User: How can a nanobody grip a site made of a proline-rich, acidic loop beside hydrophobic strand residues? The target is a peptidase A2 domain-containing protein from Halanaerobiaceae.

Target sequence: MTFKIQIKDNLPFVQMKVQYKDKEKMLKNVLVDTGSASSILKGELVREIGIKPEPEDILGSVRGVGGSEFVYIKRVDLLSIGDIIVDDFKIDVGEMDYGFDIDAIIGMDFLQKTGAIIDLHNCSISR

Starting nanobody: QVQLVESGGGLVQPGRSLRLSCAASGYTFLTLWMAWYRQAPGKQRELVASIFYPEPPDYADSVKGRFTISRDNGKNTVYLQMNSLKPEDTAVYYCNVRSGSYWGQGTQVTVSS

A model of the two together, with the target as the first chain:
Amino acid sequence: MTFKIQIKDNLPFVQMKVQYKDKEKMLKNVLVDTGSASSILKGELVREIGIKPEPEDILGSVRGVGGSEFVYIKRVDLLSIGDIIVDDFKIDVGEMDYGFDIDAIIGMDFLQKTGAIIDLHNCSISR
Amino acid sequence: QVQLVESGGGLVQPGRSLRLSCAASGYTFLTLWMAWYRQAPGKQRELVASIFYPEPPDYADSVKGRFTISRDNGKNTVYLQMNSLKPEDTAVYYCNVRSGSYWGQGTQVTVSS
């Protein structure tokens, strides 16, 4: 099955569901970024489903244009873009305060694991 | 697995400073919670300073204003800056993470004239 990519400011966006324990949230502005090695969730948004810093979580960092940004690592129960699904997935959580409307980035870790096919001509994603 | 190595201890005169380091080795990564403890001969191990990203550090009353805990992202290392050292600060210093009850060898700090 194919799912629509929304082009915003010449960048590809999708909607993605996150499940954590007994709760879930639909993220509406998820950037598809083959240039990112890892996927990251905006911490402010996922806090409502119980994703928050805990003492035993691993501290990580990601590099951006302006330097390194702290992240913490969580294991979520499910990520899905339509029927493109991954269970028990390690994902970064960060502030993602970039000055524009972004809820998450899905990077190569998700895309390779799911075998996602990105069709930029038809603005669609499938597996 | 967590494996932490403390360093930077030594013998110093009262009023001097030392900087302790705690580095993760092998495949070990620092957790959001990091703490320094100390244990003097014949006494129980006590919490000295802690950091829990993203919260401000917390300190034992006996070291407030003299000790500073900090973290270096690029080196996977936590530090304890100890200023205005007193003989009462003499102890073995340990760092610890919230991944279990594992303790390293520690680093000896001796403050004596």
């Amino acid at each position: 099955m194919t799912f629509k990519i929304q082009i915003k400011d010449n960048l590809p966006f999708v909607q993605m569901k996150v499940q954590y324990k007994d709760k879930e949230k639909m993220l509406k502005n998820v950037l598809v970024d083959t240039g990112s090695a890892s996927s990251i969730l905006k911490g402010e948004l996922v806090r409502e489903i119980g994703i928050k810093p805990e003492p035993e979580d691993i501290l990580g960092s990601v590099r951006g244009v302006g330097g390194s940004e702290f992240v913490y690592i969580k294991r979520v129960d499910l990520l899905s873009i339509g029927d493109i699904i991954v269970d028990d997935f390690k994902i970064d959580v960060g502030e993602m305060d970039y000055g524009f409307d972004i809820d998450a980035i899905i990077g190569m870790d998700f895309l390779q694991k799911t075998g996602a096919i990105i069709d930029l001509h038809n603005c669609s994603i499938s597996r | 697995q967590v494996q932490l190595v403390e360093s930077g201890g030594g013998l110093v005169q009262p009023g001097r400073s030392l900087r302790l380091s705690c580095a993760a080795s092998g495949y070990t990564f620092l957790t959001l919670w990091m703490a320094w403890y100390r244990q003097a001969p014949g006494k129980q191990r006590e919490l000295v300073a802690s950091i829990f990203y993203p919260e401000p550090p917390d300190y034992a009353d006996s070291v407030k204003g003299r000790f500073t805990i900090s973290r270096d992202n690029g080196k996977n290392t936590v530090y304890l800056q100890m200023n205005s050292l007193k003989p009462e600060d003499t102890a073995v210093y340990y760092c610890n993470v919230r991944s279990g009850s594992y303790w390293g060898q520690g680093t000896q700090v001796t403050v004596s004239s």

Reply: It has to cover nonpolar surface while accommodating charges and exposed backbone. The starting design uses CDR1 to hydrogen-bond with the backbone of target P55, D57 and L59, while CDR2 lies against the loop and target F70. Numbering is sequential along each chain, not an antibody scheme. All structures, gains, losses and neutral effects here are computed, not measured. Each variant is compared with the baseline, the best design so far.

User: What do L30F and Y53A do to the nanobody?

Reply: They are predicted to impair binding. In the baseline, binder L30 in CDR1 makes a backbone hydrogen bond with target L59, and binder Y53 in CDR2 rests on target L59 and F70. Losing that ring may be costly, but the variant has no reliable pose to check.

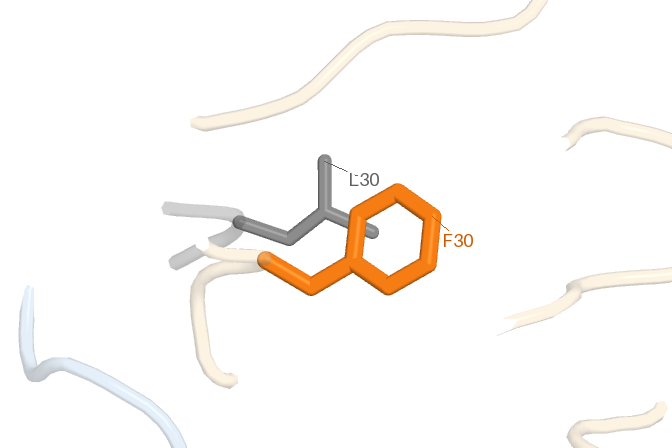
L30F, with no target residue near enough to draw; close-ups show old side chains in gray, new ones in orange and target residues in blue. These views use one predicted model apiece and draw its polar contacts as dashes; the text follows the consensus of the predictions, so the two can differ.

User: What about L32R with R98S?

Reply: Predicted binding is greatly reduced, and the pose is uncertain. Binder L32 in CDR1 normally sits among target P53, D57, L59 and Y72, while binder R98 in CDR3 touches target P55. Arginine may be too long and polar for leucine's place, though the edits are not separated.

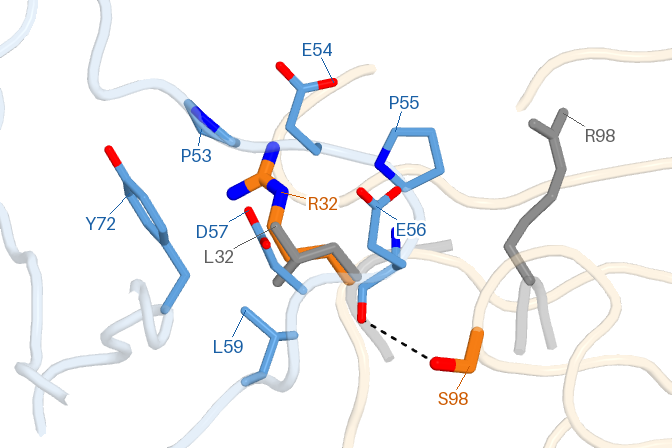
L32R and R98S with target P55, D57, L59 and Y72.

User: And Y53F with R98G?

Reply: The modelled interface improves, and this becomes the baseline. Binder F53 keeps tyrosine's contacts with target L59 and F70. Binder G98 only grazes target P55 and E56, and binder S99 now meets P55, while framework N73 loses target F70. Dropping the hydroxyl may suit the nonpolar patch, or glycine may let CDR3 settle differently.

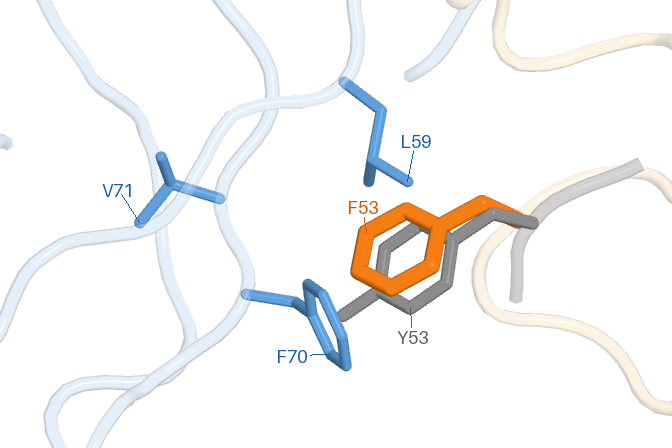
Y53F with target L59, F70 and V71.

User: How does L30A with G98D compare?

Reply: Predicted binding is essentially unchanged, so the baseline stays. Binder A30 keeps the hydrogen bond to target L59, which needs only backbone atoms. Binder D98 hardly reaches target E56, perhaps explaining why the like charges carry no evident cost.

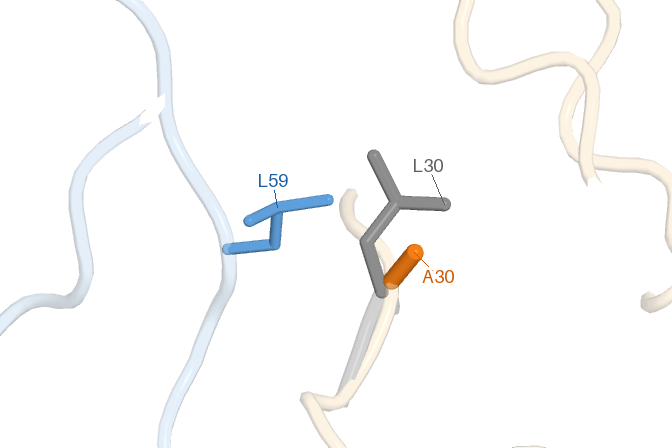
L30A with target L59.

User: What happens with T31L?

Reply: It gives a predicted gain and is carried forward. Threonine at this CDR1 position contacts target E56, whereas leucine reaches both E56 and I58. The longer, nonpolar side chain plausibly covers more of that isoleucine, and here the credit belongs to a single edit.

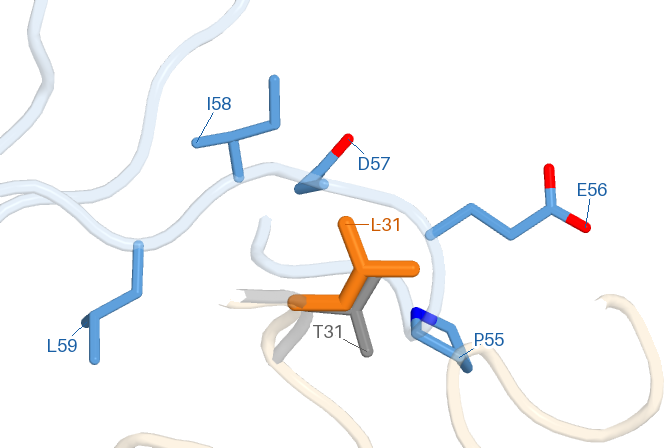
T31L with target E56, I58 and their neighbours.

User: Next, L30V with L32Y?

Reply: The modelled interaction gets much weaker, with no dependable pose. Both positions supply backbone hydrogen bonds in the baseline, binder L30 to target L59 and binder L32 to target P55 and D57. A bulky tyrosine could push those backbones apart, although valine may also contribute.

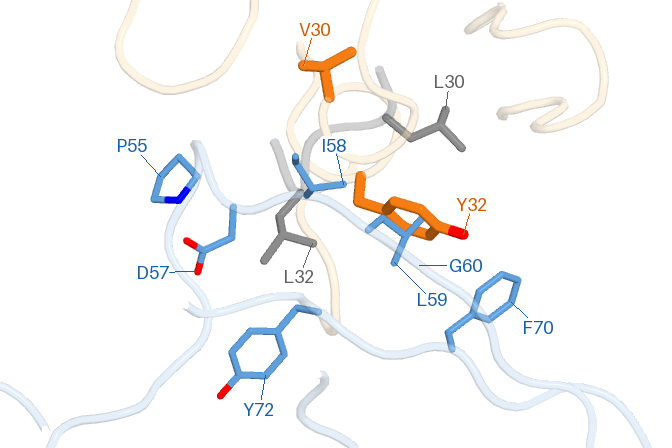
L32Y and L30V laid onto the earlier pose, with target P55, D57, L59 and Y72.

User: And L32R with G98R?

Reply: This is a large predicted loss, and the complex cannot be placed with confidence. Binder position 98, beside target P55 and E56, merely regains its starting arginine. That points suspicion at R32, which would put a charge against the largely nonpolar target P53, L59 and Y72.

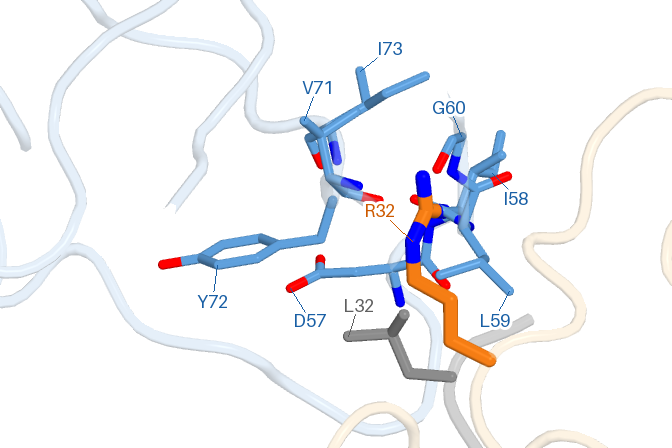
L32R laid onto the earlier pose, with target D57, L59 and Y72.

User: What does L32Y with S101A do?

Reply: The modelled interface deteriorates sharply, leaving the pose in doubt. Alanine removes the hydroxyl of binder S101 in CDR3, which hydrogen-bonds to target E56 in the baseline. Still, arginine and tyrosine at binder position 32 keep failing with different partners, suggesting limited room there.

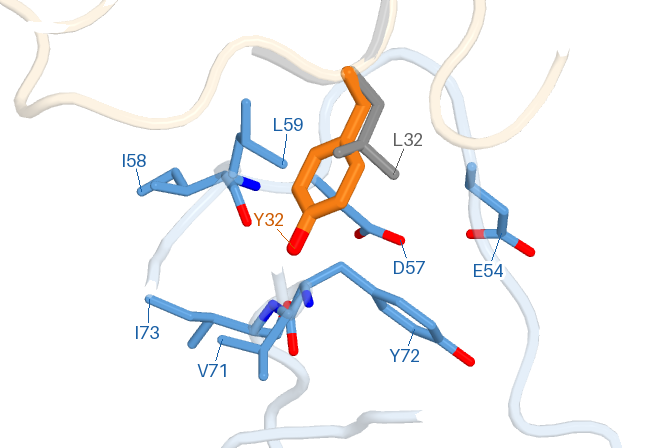
L32Y laid onto the earlier pose, with target D57, L59 and Y72.

User: How about P54V with S99W?

Reply: Predicted binding stays about level, and neither edit is kept. In CDR2, binder V54 trades proline's contact with target P53 for one with F70, while binder F53 picks up P53. Binder W99 rests on target P55 as serine did. The contacts seem to be redistributed without net benefit.

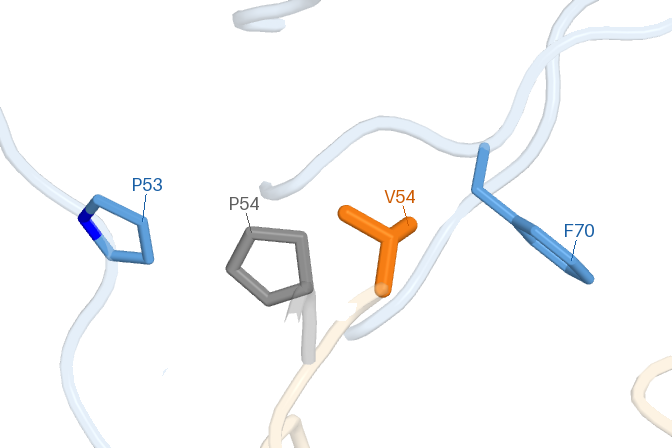
P54V with target P53 and F70.

User: And F52V with S99M?

Reply: Predicted binding falls steeply, and no trustworthy pose emerges. Binder F52 in CDR2 spans target P53, E54 and P55, a stretch that valine may be too short to cover. Methionine replaces binder S99 beside target P55, but the earlier tolerance of tryptophan makes it the less likely cause.

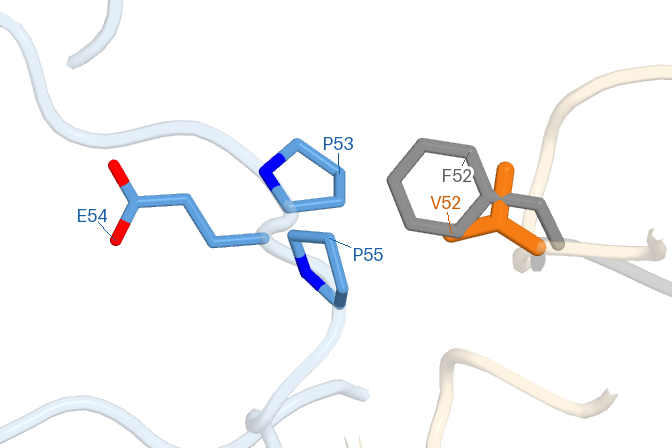
F52V with target P53, E54 and P55.

User: What follows from L30I with F53E?

Reply: The modelled interaction gets weaker. Binder I30 keeps its backbone bond and adds packing against target L59. However, binder F53 covers target L59, F70, V71 and Y72 in this baseline, and glutamate retains only L59. Binder L31 and S101 also lose target E56, and binder P54 loses target P53. A carboxylate probably suits this hydrophobic patch poorly.

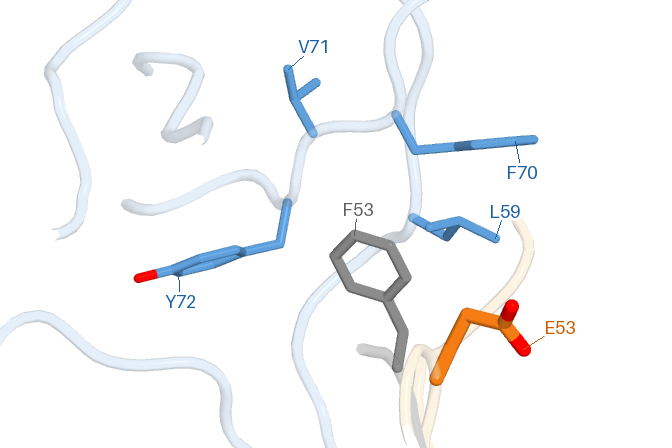
F53E with target L59, F70, V71 and Y72.

User: What about L32A with F52L?

Reply: The pair is predicted to improve binding and becomes the baseline. Binder A32 keeps its packing and backbone bond with target D57 but gives up leucine's other contacts, while binder L52 still spans target P53 to P55. Binder L30 now packs against target L59 and F70, and binder P54 reaches target Y72, although binder L31 loses target E56. Smaller side chains may let the neighbours settle closer, but neither edit is tested alone.

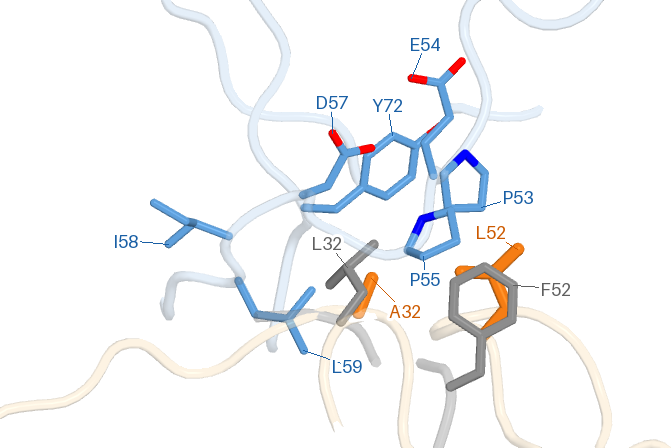
L32A and F52L with target P53, E54, P55, D57, L59 and Y72.

User: How does G98F with S99E fare?

Reply: It brings a large predicted loss, with no credible pose. In the baseline, binder G98 skims target P55 and E56, and binder S99 lies against P55. Phenylalanine might crowd that loop, or glutamate might be repelled by its acids.

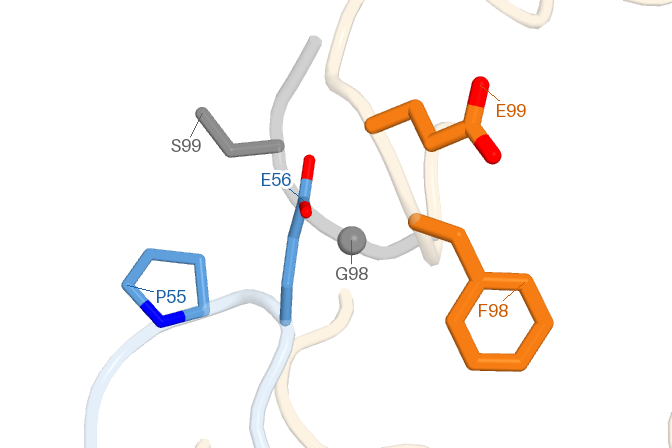
S99E and G98F laid onto the earlier pose, with target P55 and E56.

User: And L52I with F53P?

Reply: Predicted binding is heavily reduced, and the arrangement is unresolved. Proline removes the binder ring that covers target L59, F70 and V71, and it constrains the CDR2 backbone. Isoleucine, branched near the backbone like valine, may also fit target P53 to P55 less well than leucine.

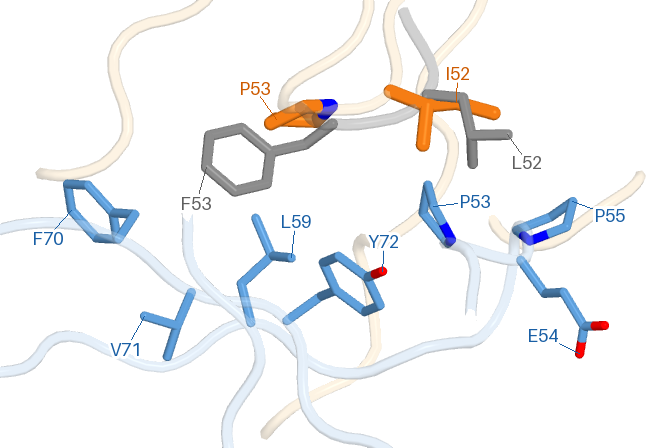
F53P and L52I laid onto the earlier pose, with target P53 to P55, L59, F70 and V71.

User: What do L52Y and P54Q change?

Reply: The modelled interface deteriorates greatly. Binder Y52 keeps leucine's contacts and adds a hydrogen bond to the backbone of target P53. Binder Q54 moves to target F70, leaving target P53 and Y72 to binder F53. Meanwhile, binder L30 loses target F70 and binder A32 loses its packing on target D57. CDR1 may sit less snugly, but these contacts do not fully explain so large a drop.

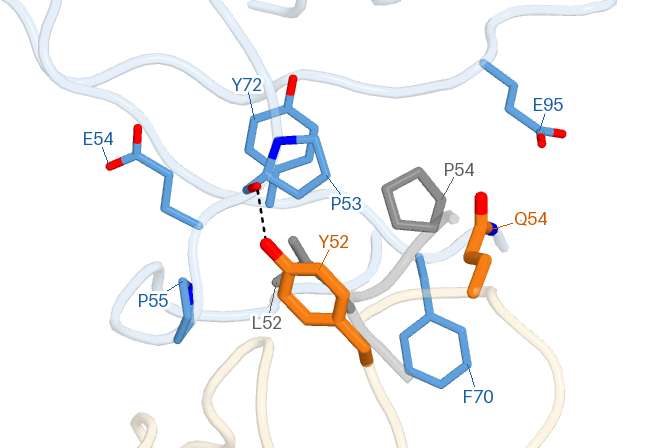
L52Y and P54Q with target P53, E54, P55, F70 and Y72.

User: What happens with F29I?

Reply: It is predicted to impair binding severely, and the pose becomes unreliable. Binder F29 in CDR1 lies against target I58 in the baseline. Isoleucine is also hydrophobic, so the ring's size or shape probably matters, either for covering I58 or for supporting CDR1.

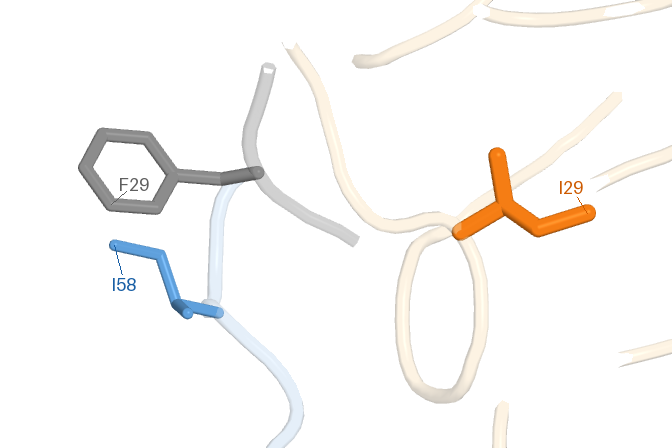
F29I laid onto the earlier pose, with target I58.

User: And P54I with G98P?

Reply: The modelled interaction is far weaker, without a convincing pose. Binder P54 otherwise contacts target P53 and Y72, and binder G98 lies at the edge of target P55 and E56. Removing one proline and adding another could reshape both CDR2 and CDR3, though the responsible edit is unclear.

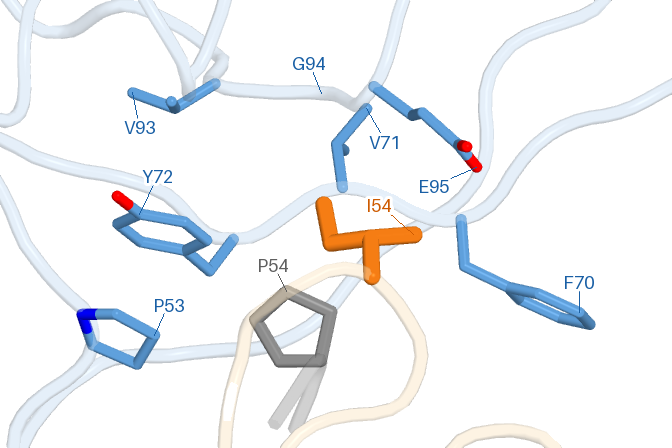
P54I with target P53, F70, V71 and Y72.

User: Which design comes out best, and what does this target want?

Reply: The best carries T31L, L32A, F52L, Y53F and R98G, with a confidently modelled interface and much stronger predicted binding than the start.

Final nanobody: QVQLVESGGGLVQPGRSLRLSCAASGYTFLLAWMAWYRQAPGKQRELVASILFPEPPDYADSVKGRFTISRDNGKNTVYLQMNSLKPEDTAVYYCNVGSGSYWGQGTQVTVSS

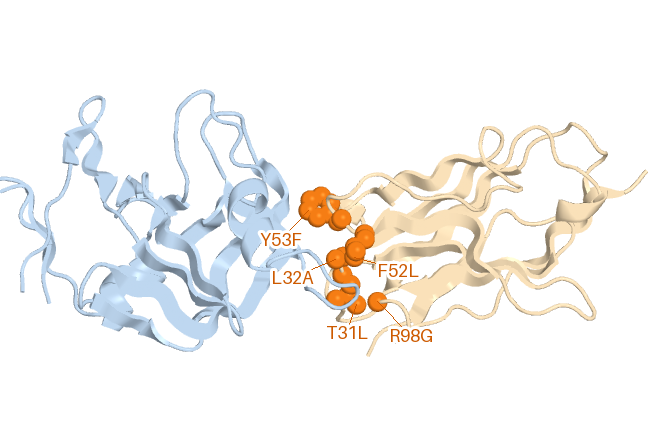
The final complex, with the target in pale blue, the binder in pale orange and side chains that differ from the start as orange spheres.

The predictions favor a CDR1 whose backbone bonds with the target, pairing binder L30, A32 and W33 with target L59, D57 and P55. Around it they favor nonpolar side chains: phenylalanine at binder 29 and leucine at 31 against target I58, leucine at 52 across target P53 to P55, and phenylalanine at 53 over target L59, F70 and V71. Binder P54 meets target P53 and Y72, and binder positions 32 and 98 are small in the best design.

Polar contacts complete the interface, with binder E55 forming a salt bridge to target R47 and binder S101 hydrogen-bonding to target E56, though neither is tested alone.

The predictions disfavor isoleucine at binder 29. On the less certain evidence of paired edits, they also argue against arginine or tyrosine at 32, valine, isoleucine or tyrosine at 52, losing the aromatic ring at 53, and phenylalanine or proline at 98.